Designing a minibinder for a DUF6875 domain-containing protein

The target was a DUF6875 domain-containing protein from Actinomycetes.

Target sequence: MLSHPAGDVSLFEPGHPDLPPAAEVVLAWARSYLCRPHPDLGRGGDVCPYTALSLERGGLFLAVHPGRPDLRAVMTAYRDWFPELPPRAWPAARYRTVLVVLPDVPPGEIDRAQRELKPGFVERGLMIGEFHPGPPSAQGLWNADFRPMRSPLPLLAVRHMVAADAPFLRSDPEQLAAYRRRFGDRGAHR

Starting binder sequence: MTTKEVLEIYIKKFEGMTLEEALRFLLKAKENGDITSEEYKNLKFAAQIVHFEGIDTLREVLLGE

Modelled complex:
Amino acid sequence: MLSHPAGDVSLFEPGHPDLPPAAEVVLAWARSYLCRPHPDLGRGGDVCPYTALSLERGGLFLAVHPGRPDLRAVMTAYRDWFPELPPRAWPAARYRTVLVVLPDVPPGEIDRAQRELKPGFVERGLMIGEFHPGPPSAQGLWNADFRPMRSPLPLLAVRHMVAADAPFLRSDPEQLAAYRRRFGDRGAHR
Amino acid sequence: MTTKEVLEIYIKKFEGMTLEEALRFLLKAKENGDITSEEYKNLKFAAQIVHFEGIDTLREVLLGE
Repeated sequence: MLSHPAGDVSLFEPGHPDLPPAAEVVLAWARSYLCRPHPDLGRGGDVCPYTALSLERGGLFLAVHPGRPDLRAVMTAYRDWFPELPPRAWPAARYRTVLVVLPDVPPGEIDRAQRELKPGFVERGLMIGEFHPGPPSAQGLWNADFRPMRSPLPLLAVRHMVAADAPFLRSDPEQLAAYRRRFGDRGAHR
Repeated sequence: MTTKEVLEIYIKKFEGMTLEEALRFLLKAKENGDITSEEYKNLKFAAQIVHFEGIDTLREVLLGE
């Protein structure tokens, strides 16, 4: 278990003997869903092509926050801590992932939090992803290809922006500009 | 052969393939015994990284370029 120096948030490695049950459920889902292909994906390859590599290299971490925490405060703490997490060295850090499991937060609040927090993450070259068992968000309807964001428990995911993220960023001028600062024109013209 | 040697051989093949072609090729290679299950896992990651990130990213991430 990793504890933030300020002591306000903590993270578990997947093999931790005291991994909370909610984190175990999410980890099993990540292995069985994110790390595998899906017939509704509309392309070959895994639902998330990076998660299995992140697990193999010790770059995936889990947190559980029960009840109804202040999502802005909690996710800002993970956002600011994220660059300090192991592995710190590139290229190993590239696919580092934090899954913040929020078992008692309603799907609508997860979607709202993701929408509201996304600009601050994207500005820093990070992405925040919303997952829950409920219906897809209205914001997700702009992505017509596939909605792979279903999980057994509500969660918010943190990772580095990758070149393949252009479709998620191109409809917002500030987010596209943040993407272009990192990747130039690669992948922006779809 | 080592993991790195197997990756180097297959990286050249991926530059000429779509992701679906590469994944079908790799699955057939595993089923035929041409590569191990561990090699298949590593090569699947390689094919996906090449497709989504490009060959230069693959060399950095998997080969320590």

All structures and binding effects here were computed, and only experiments could confirm them.

1. The K44->R + F45->L + I49->F + E60->L mutant was predicted to bind more weakly than the starting design, which remained the current lead. Binder K44 and E60 had formed salt bridges with target D46 and R94, F45 had rested against target A52 and L53, and I49 had grazed target Y95. The mutant could not be placed reliably, so its contacts were unknown. Arginine kept the charge at 44, but leucine at 60 could form no salt bridge, one plausible cost.

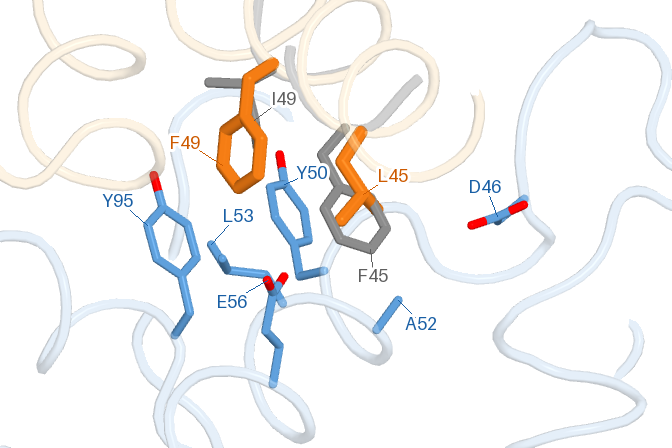
F45->L and I49->F are shown near target A52, L53 and Y95, with old side chains gray, new ones orange and target residues blue. In every panel, a dashed line is a polar contact in that particular model; a bond that most other predictions lack is treated as absent in the text.

2. Predicted affinity after F52->M + E53->D was reduced. Binder F52 had lain against target R43 and P49, while E53 had hydrogen-bonded to target Y50 and touched V162. No dependable binding geometry emerged for the mutant. Methionine lacks a flat ring and aspartate is one carbon shorter than glutamate, so either might have fitted this surface less well.

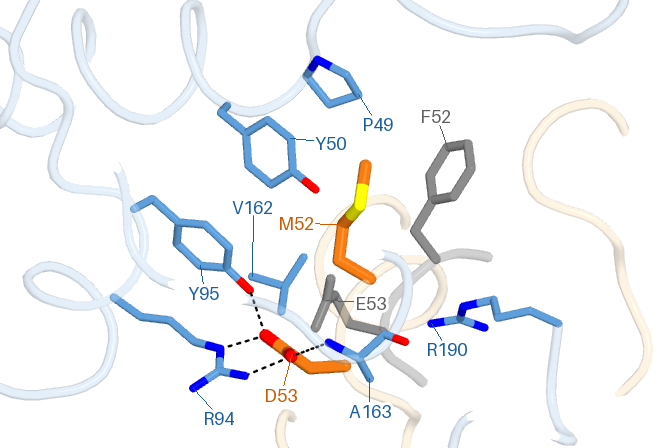
F52->M and E53->D are shown with target P49, Y50 and V162.

3. The binder bearing E20->I + I49->V + E60->D + L62->N was expected to stick less well than the current lead. Binder E20, I49 and L62 had only brushed target G44, Y95 and R57, respectively. E60 had done more, touching target P91 and pairing with R94. The mutant's placement was uncertain, but the shorter aspartate may have struggled to reach that arginine.

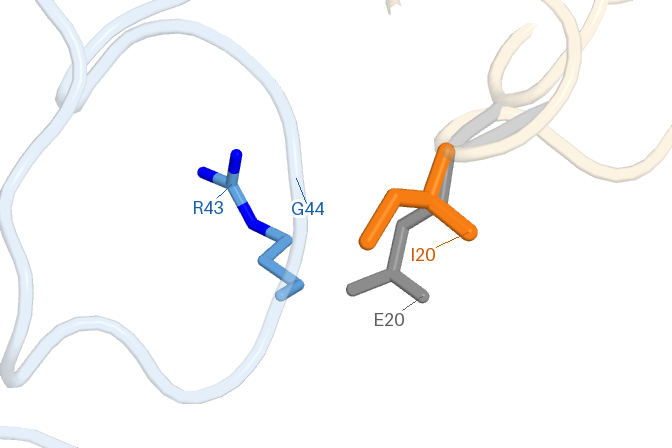
E20->I is shown beside target R43 and G44, with the mutant overlaid on the earlier design's pose.

4. L23->D + N42->E + E60->D + L62->Y was expected to weaken binding, and was discarded. Binder L23 had skimmed target G44 and G45, L62 had skimmed target R57, and N42 had made no lasting contact. The new contacts could not be established. Besides shortening E60 again, this mutant added two negative charges, perhaps unwelcome at a site containing target D46 and E56.

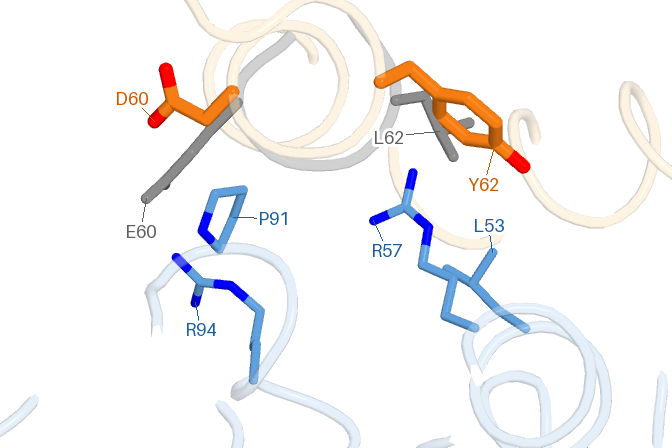
E60->D and L62->Y are shown near target L53, R57, P91 and R94, overlaid on the earlier design's pose.

5. With F52->D + T57->D, predicted binding went down. Binder F52 had covered target R43 and P49, and T57 had leaned on target R94. Aspartates near arginines might look attractive, yet no convincing complex was found. Losing the ring's broad nonpolar surface could have outweighed any gain from charge.

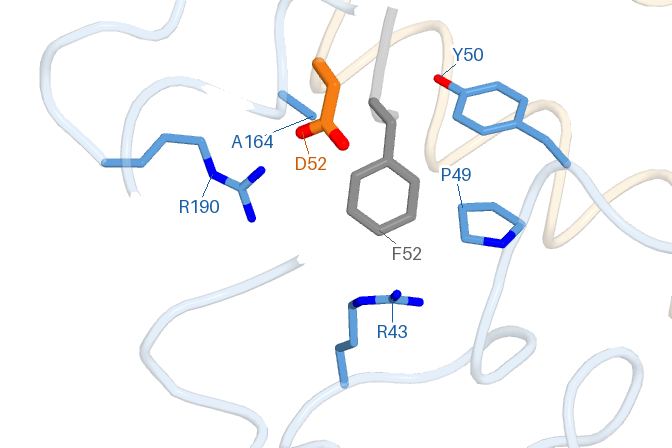
F52->D is shown with target R43, P49 and Y50.

6. Our model estimated that Q48->I + E53->M diminished binding. Binder Q48 had hydrogen-bonded to both the backbone and side chain of target D46 while touching P49, and E53 had hydrogen-bonded to target Y50. The mutant's position was unresolved, but neither nonpolar replacement could be expected to reproduce those bonds.

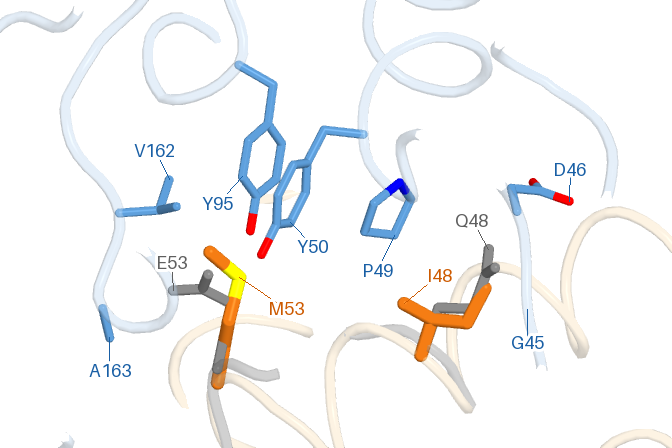
Q48->I and E53->M are shown near target D46, P49 and Y50, overlaid on the earlier design's pose.

7. Set against the current lead, the E53->F + T57->D mutant was predicted to bind more weakly. Binder E53 had met target Y50 and V162, and T57 had met target R94. No trustworthy arrangement replaced these contacts. Phenylalanine offered bulk but could not accept the tyrosine's hydrogen bond, though the aspartate at 57 may have shared responsibility.

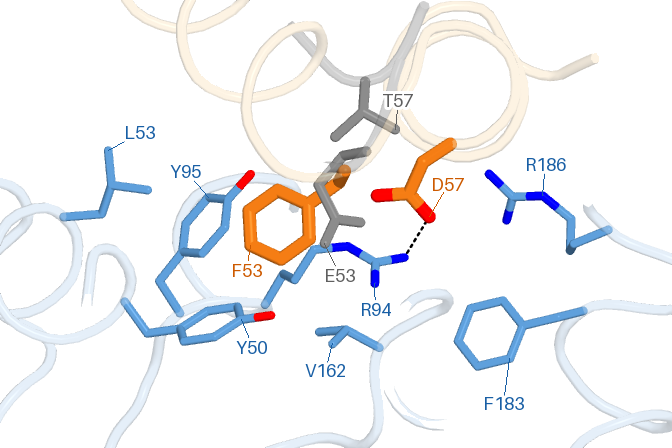
E53->F and T57->D are shown with target Y50, R94 and V162.

8. Computed affinity after E20->L + F45->Y fell. Binder E20 had lightly touched target G44, and F45 had sat on target A52 and L53. The mutant did not settle into a clear position. Tyrosine's added hydroxyl may have suited that nonpolar patch poorly, and leucine had no polar group to offer the glycine's backbone.

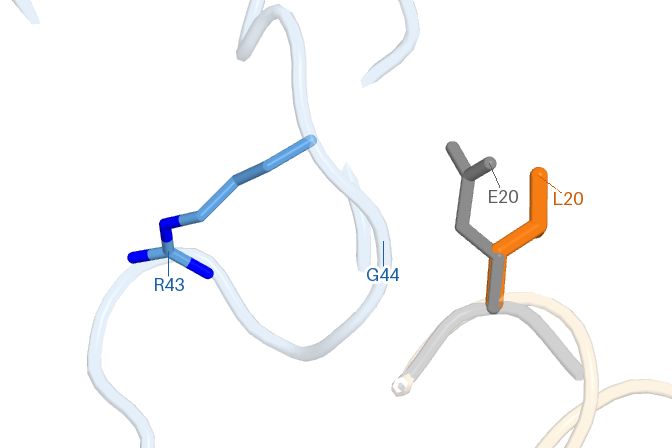
E20->L is shown beside target R43 and G44, overlaid on the earlier design's pose.

9. The binder bearing N42->A + E60->Q was predicted to hold the target less well, leaving the starting design as the current lead. Binder N42 had lacked a stable partner, whereas E60 had paired with target R94. The new contacts were uncertain, but glutamine preserves glutamate's size without its charge, so the lost salt bridge was the likelier explanation.

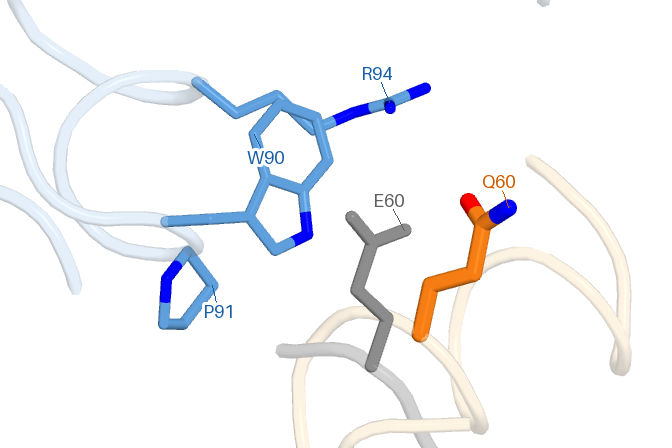
E60->Q is shown with target W90, P91 and R94.

10. N42->Q + V50->N was expected to improve binding, and this mutant became the current lead. Neither original binder residue had made a persistent target contact. The longer Q42 now just reached target E56, and binder F45 also gained contact with E56, while N50 still had no regular partner. A neutral amide may have suited this acidic neighbor, but these modest changes did not show which mutation helped.

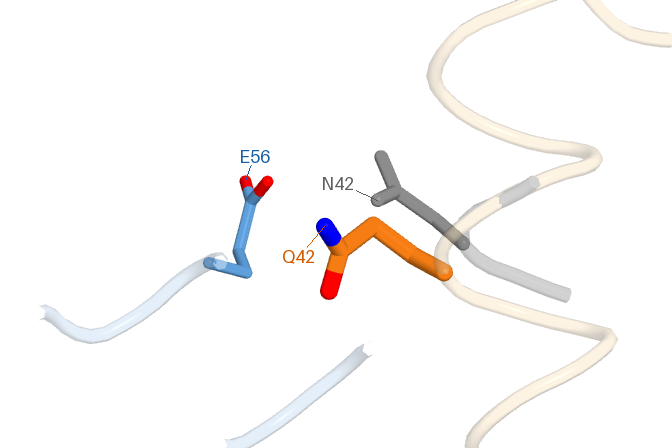
N42->Q is shown with target E56.

11. With L23->Q + E38->H + Q42->N + T57->D, predicted binding dropped sharply, and the current lead was kept. Binder L23 had rested on target G44, Q42 had grazed target E56, and T57 had touched target R94. Histidine removed the like-charge pairing of binder E38 with target E56, yet the mutant could not be positioned with confidence. Any relief may have been outweighed by the other mutations, including T57->D, which had now appeared in three poorer mutants.

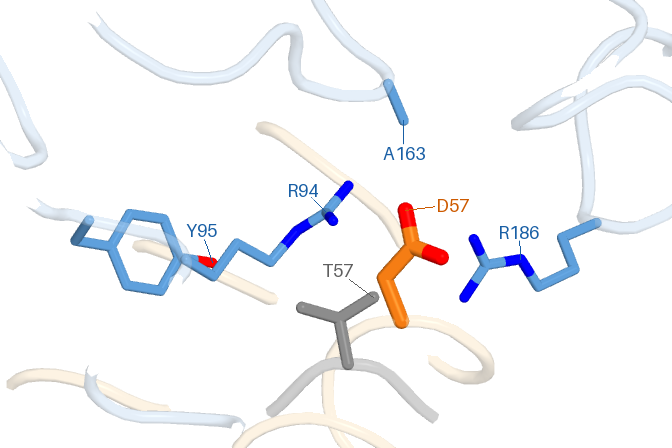
T57->D is shown with target R94, Y95 and R186.

12. Our model estimated that Q48->R + E60->K greatly diminished binding. Binder Q48 had hydrogen-bonded to target D46, and E60 had combined its salt bridge to target R94 with a hydrogen bond to W90. No reliable complex was obtained. Lysine probably turned attraction to R94 into repulsion, while arginine, despite complementing D46 in charge, may have been too long for glutamine's place.

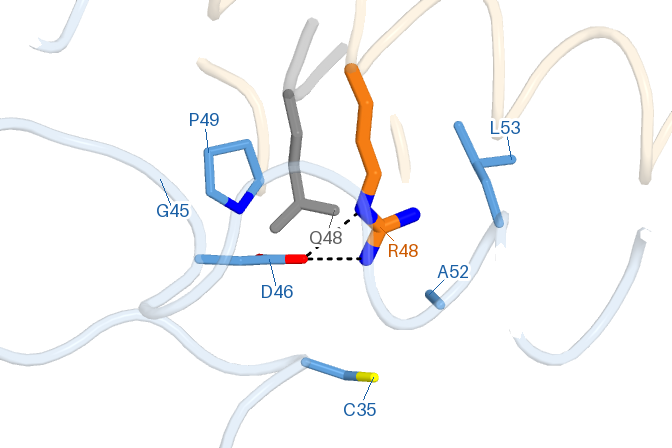
Q48->R is shown with target G45, D46 and P49.

13. The F25->L + E39->Q mutant was predicted to bind more tightly than the current lead and replaced it. Both positions, in the binder's second and third helices, lacked consistent target contact before and after. The contacts therefore did not explain the gain. Altered packing within the binder or its reduced negative charge might have contributed.

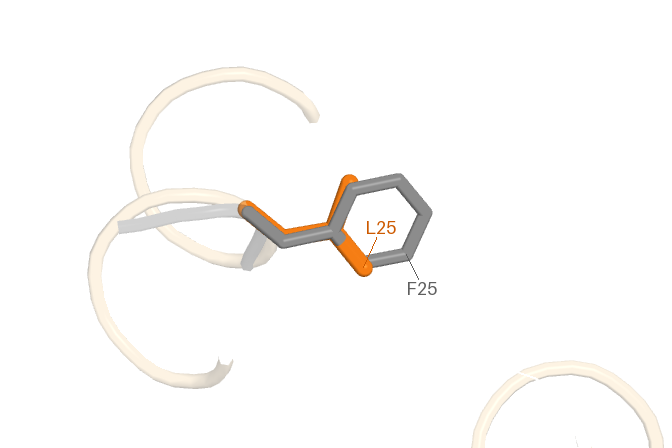
F25->L is shown, with no target residue close enough to be drawn.

14. Predicted affinity after E20->N + K44->Y + F45->M + L62->F improved greatly, making this mutant the current lead. Binder E20 had only skimmed target G44, but N20 hydrogen-bonded to its backbone. Binder K44 had by now lost its steady contact, whereas Y44 lay against target D46 and hydrogen-bonded to it. M45 preserved the contacts with target A52, L53 and E56, and F62, like the leucine before it, touched L53. The unchanged binder I49 also settled against target Y50, L53 and Y95. New hydrogen bonds and closer nonpolar packing plausibly worked together, and no single mutation could be credited.

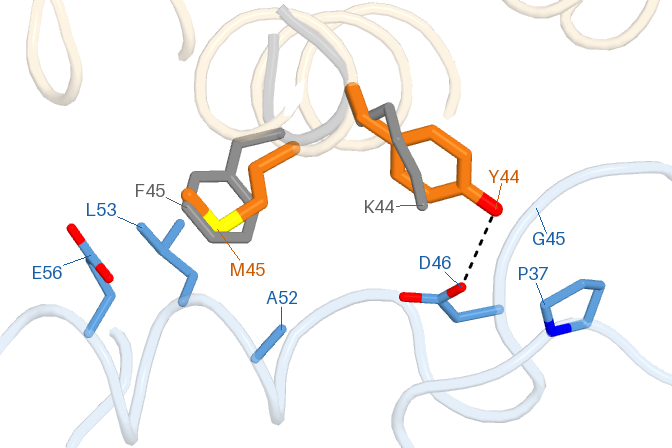
K44->Y and F45->M are shown with target D46, A52, L53 and E56.

15. The binder bearing N20->D + Q48->W was expected to stick far less well than the current lead, and was dropped. Binder N20 and Q48 had hydrogen-bonded to the backbones of target G44 and D46, respectively. The mutant's contacts were unresolved. Aspartate lacks asparagine's hydrogen-bond donor, and tryptophan is much bulkier than glutamine, so both may have disturbed the grip on this target loop.

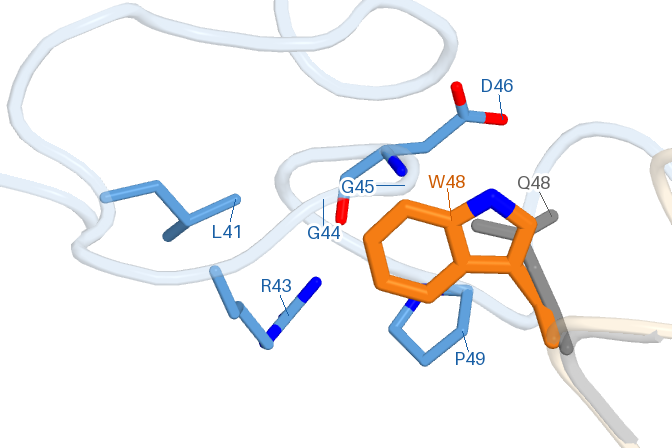
Q48->W is shown near target G44, D46 and P49, overlaid on the earlier design's pose.

16. F52->L + E53->S was expected to weaken binding severely, so the current lead stood. Binder F52 had touched target R43, P49 and A164. E53 had hydrogen-bonded to target Y50 and the backbones of A163 and A164, while also contacting V162. No credible placement was found for the mutant. Serine was probably too short to sustain that network, and leucine offered less surface than the ring.

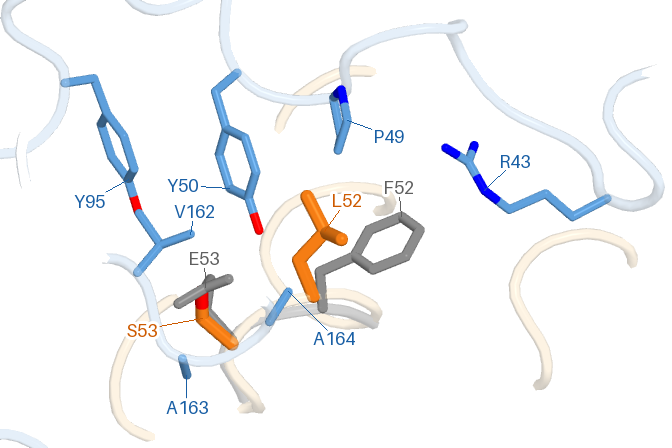
F52->L and E53->S are shown near target R43, P49, Y50, A163 and A164, overlaid on the earlier design's pose.

The best design overall was mutant 14, which carried E20->N + F25->L + E39->Q + N42->Q + K44->Y + F45->M + V50->N + L62->F. It was predicted to bind far better than the starting design, with a confidently modelled interface.

Final binder sequence: MTTKEVLEIYIKKFEGMTLNEALRLLLKAKENGDITSEQYKQLYMAAQINHFEGIDTLREVFLGE

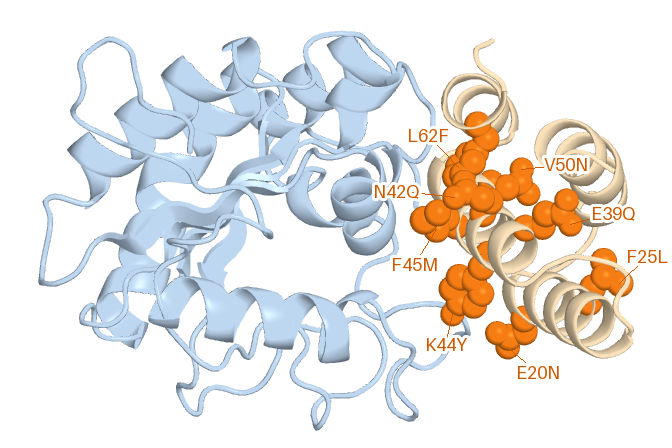
The whole final complex is shown with the target pale blue, the binder pale orange and side chains that differ from the start as orange spheres.

The predictions favored a binder that gripped the target's R43 to P49 loop with neutral hydrogen-bonding side chains: N20 for the backbone of target G44, and Y44 and Q48 for target D46. Beside these, they favored an aromatic ring at binder 52, against target R43, P49 and A164. Binder E53 supplied a long polar reach to target Y50 and the backbones of A163 and A164.

Nonpolar binder residues M45, I49, V61 and F62 together covered the target patch around A52, L53 and Y95, with V61 also hydrogen-bonding through its backbone to target R57. At the edges, the predictions favored a full-length acid at binder 60 for target R94, with neutral T57 alongside. Target E56 was met by a salt bridge from binder K41 and a hydrogen bond from Q42, although binder E38 remained close with the same charge.

The changes to avoid, according to the predictions, were replacing binder Q48, F52 or E53, shortening E60 or altering its charge, and putting aspartate at 57. Every mutant that did so was predicted to bind less well, but each carried several mutations, so the preferences at individual positions remained inferences.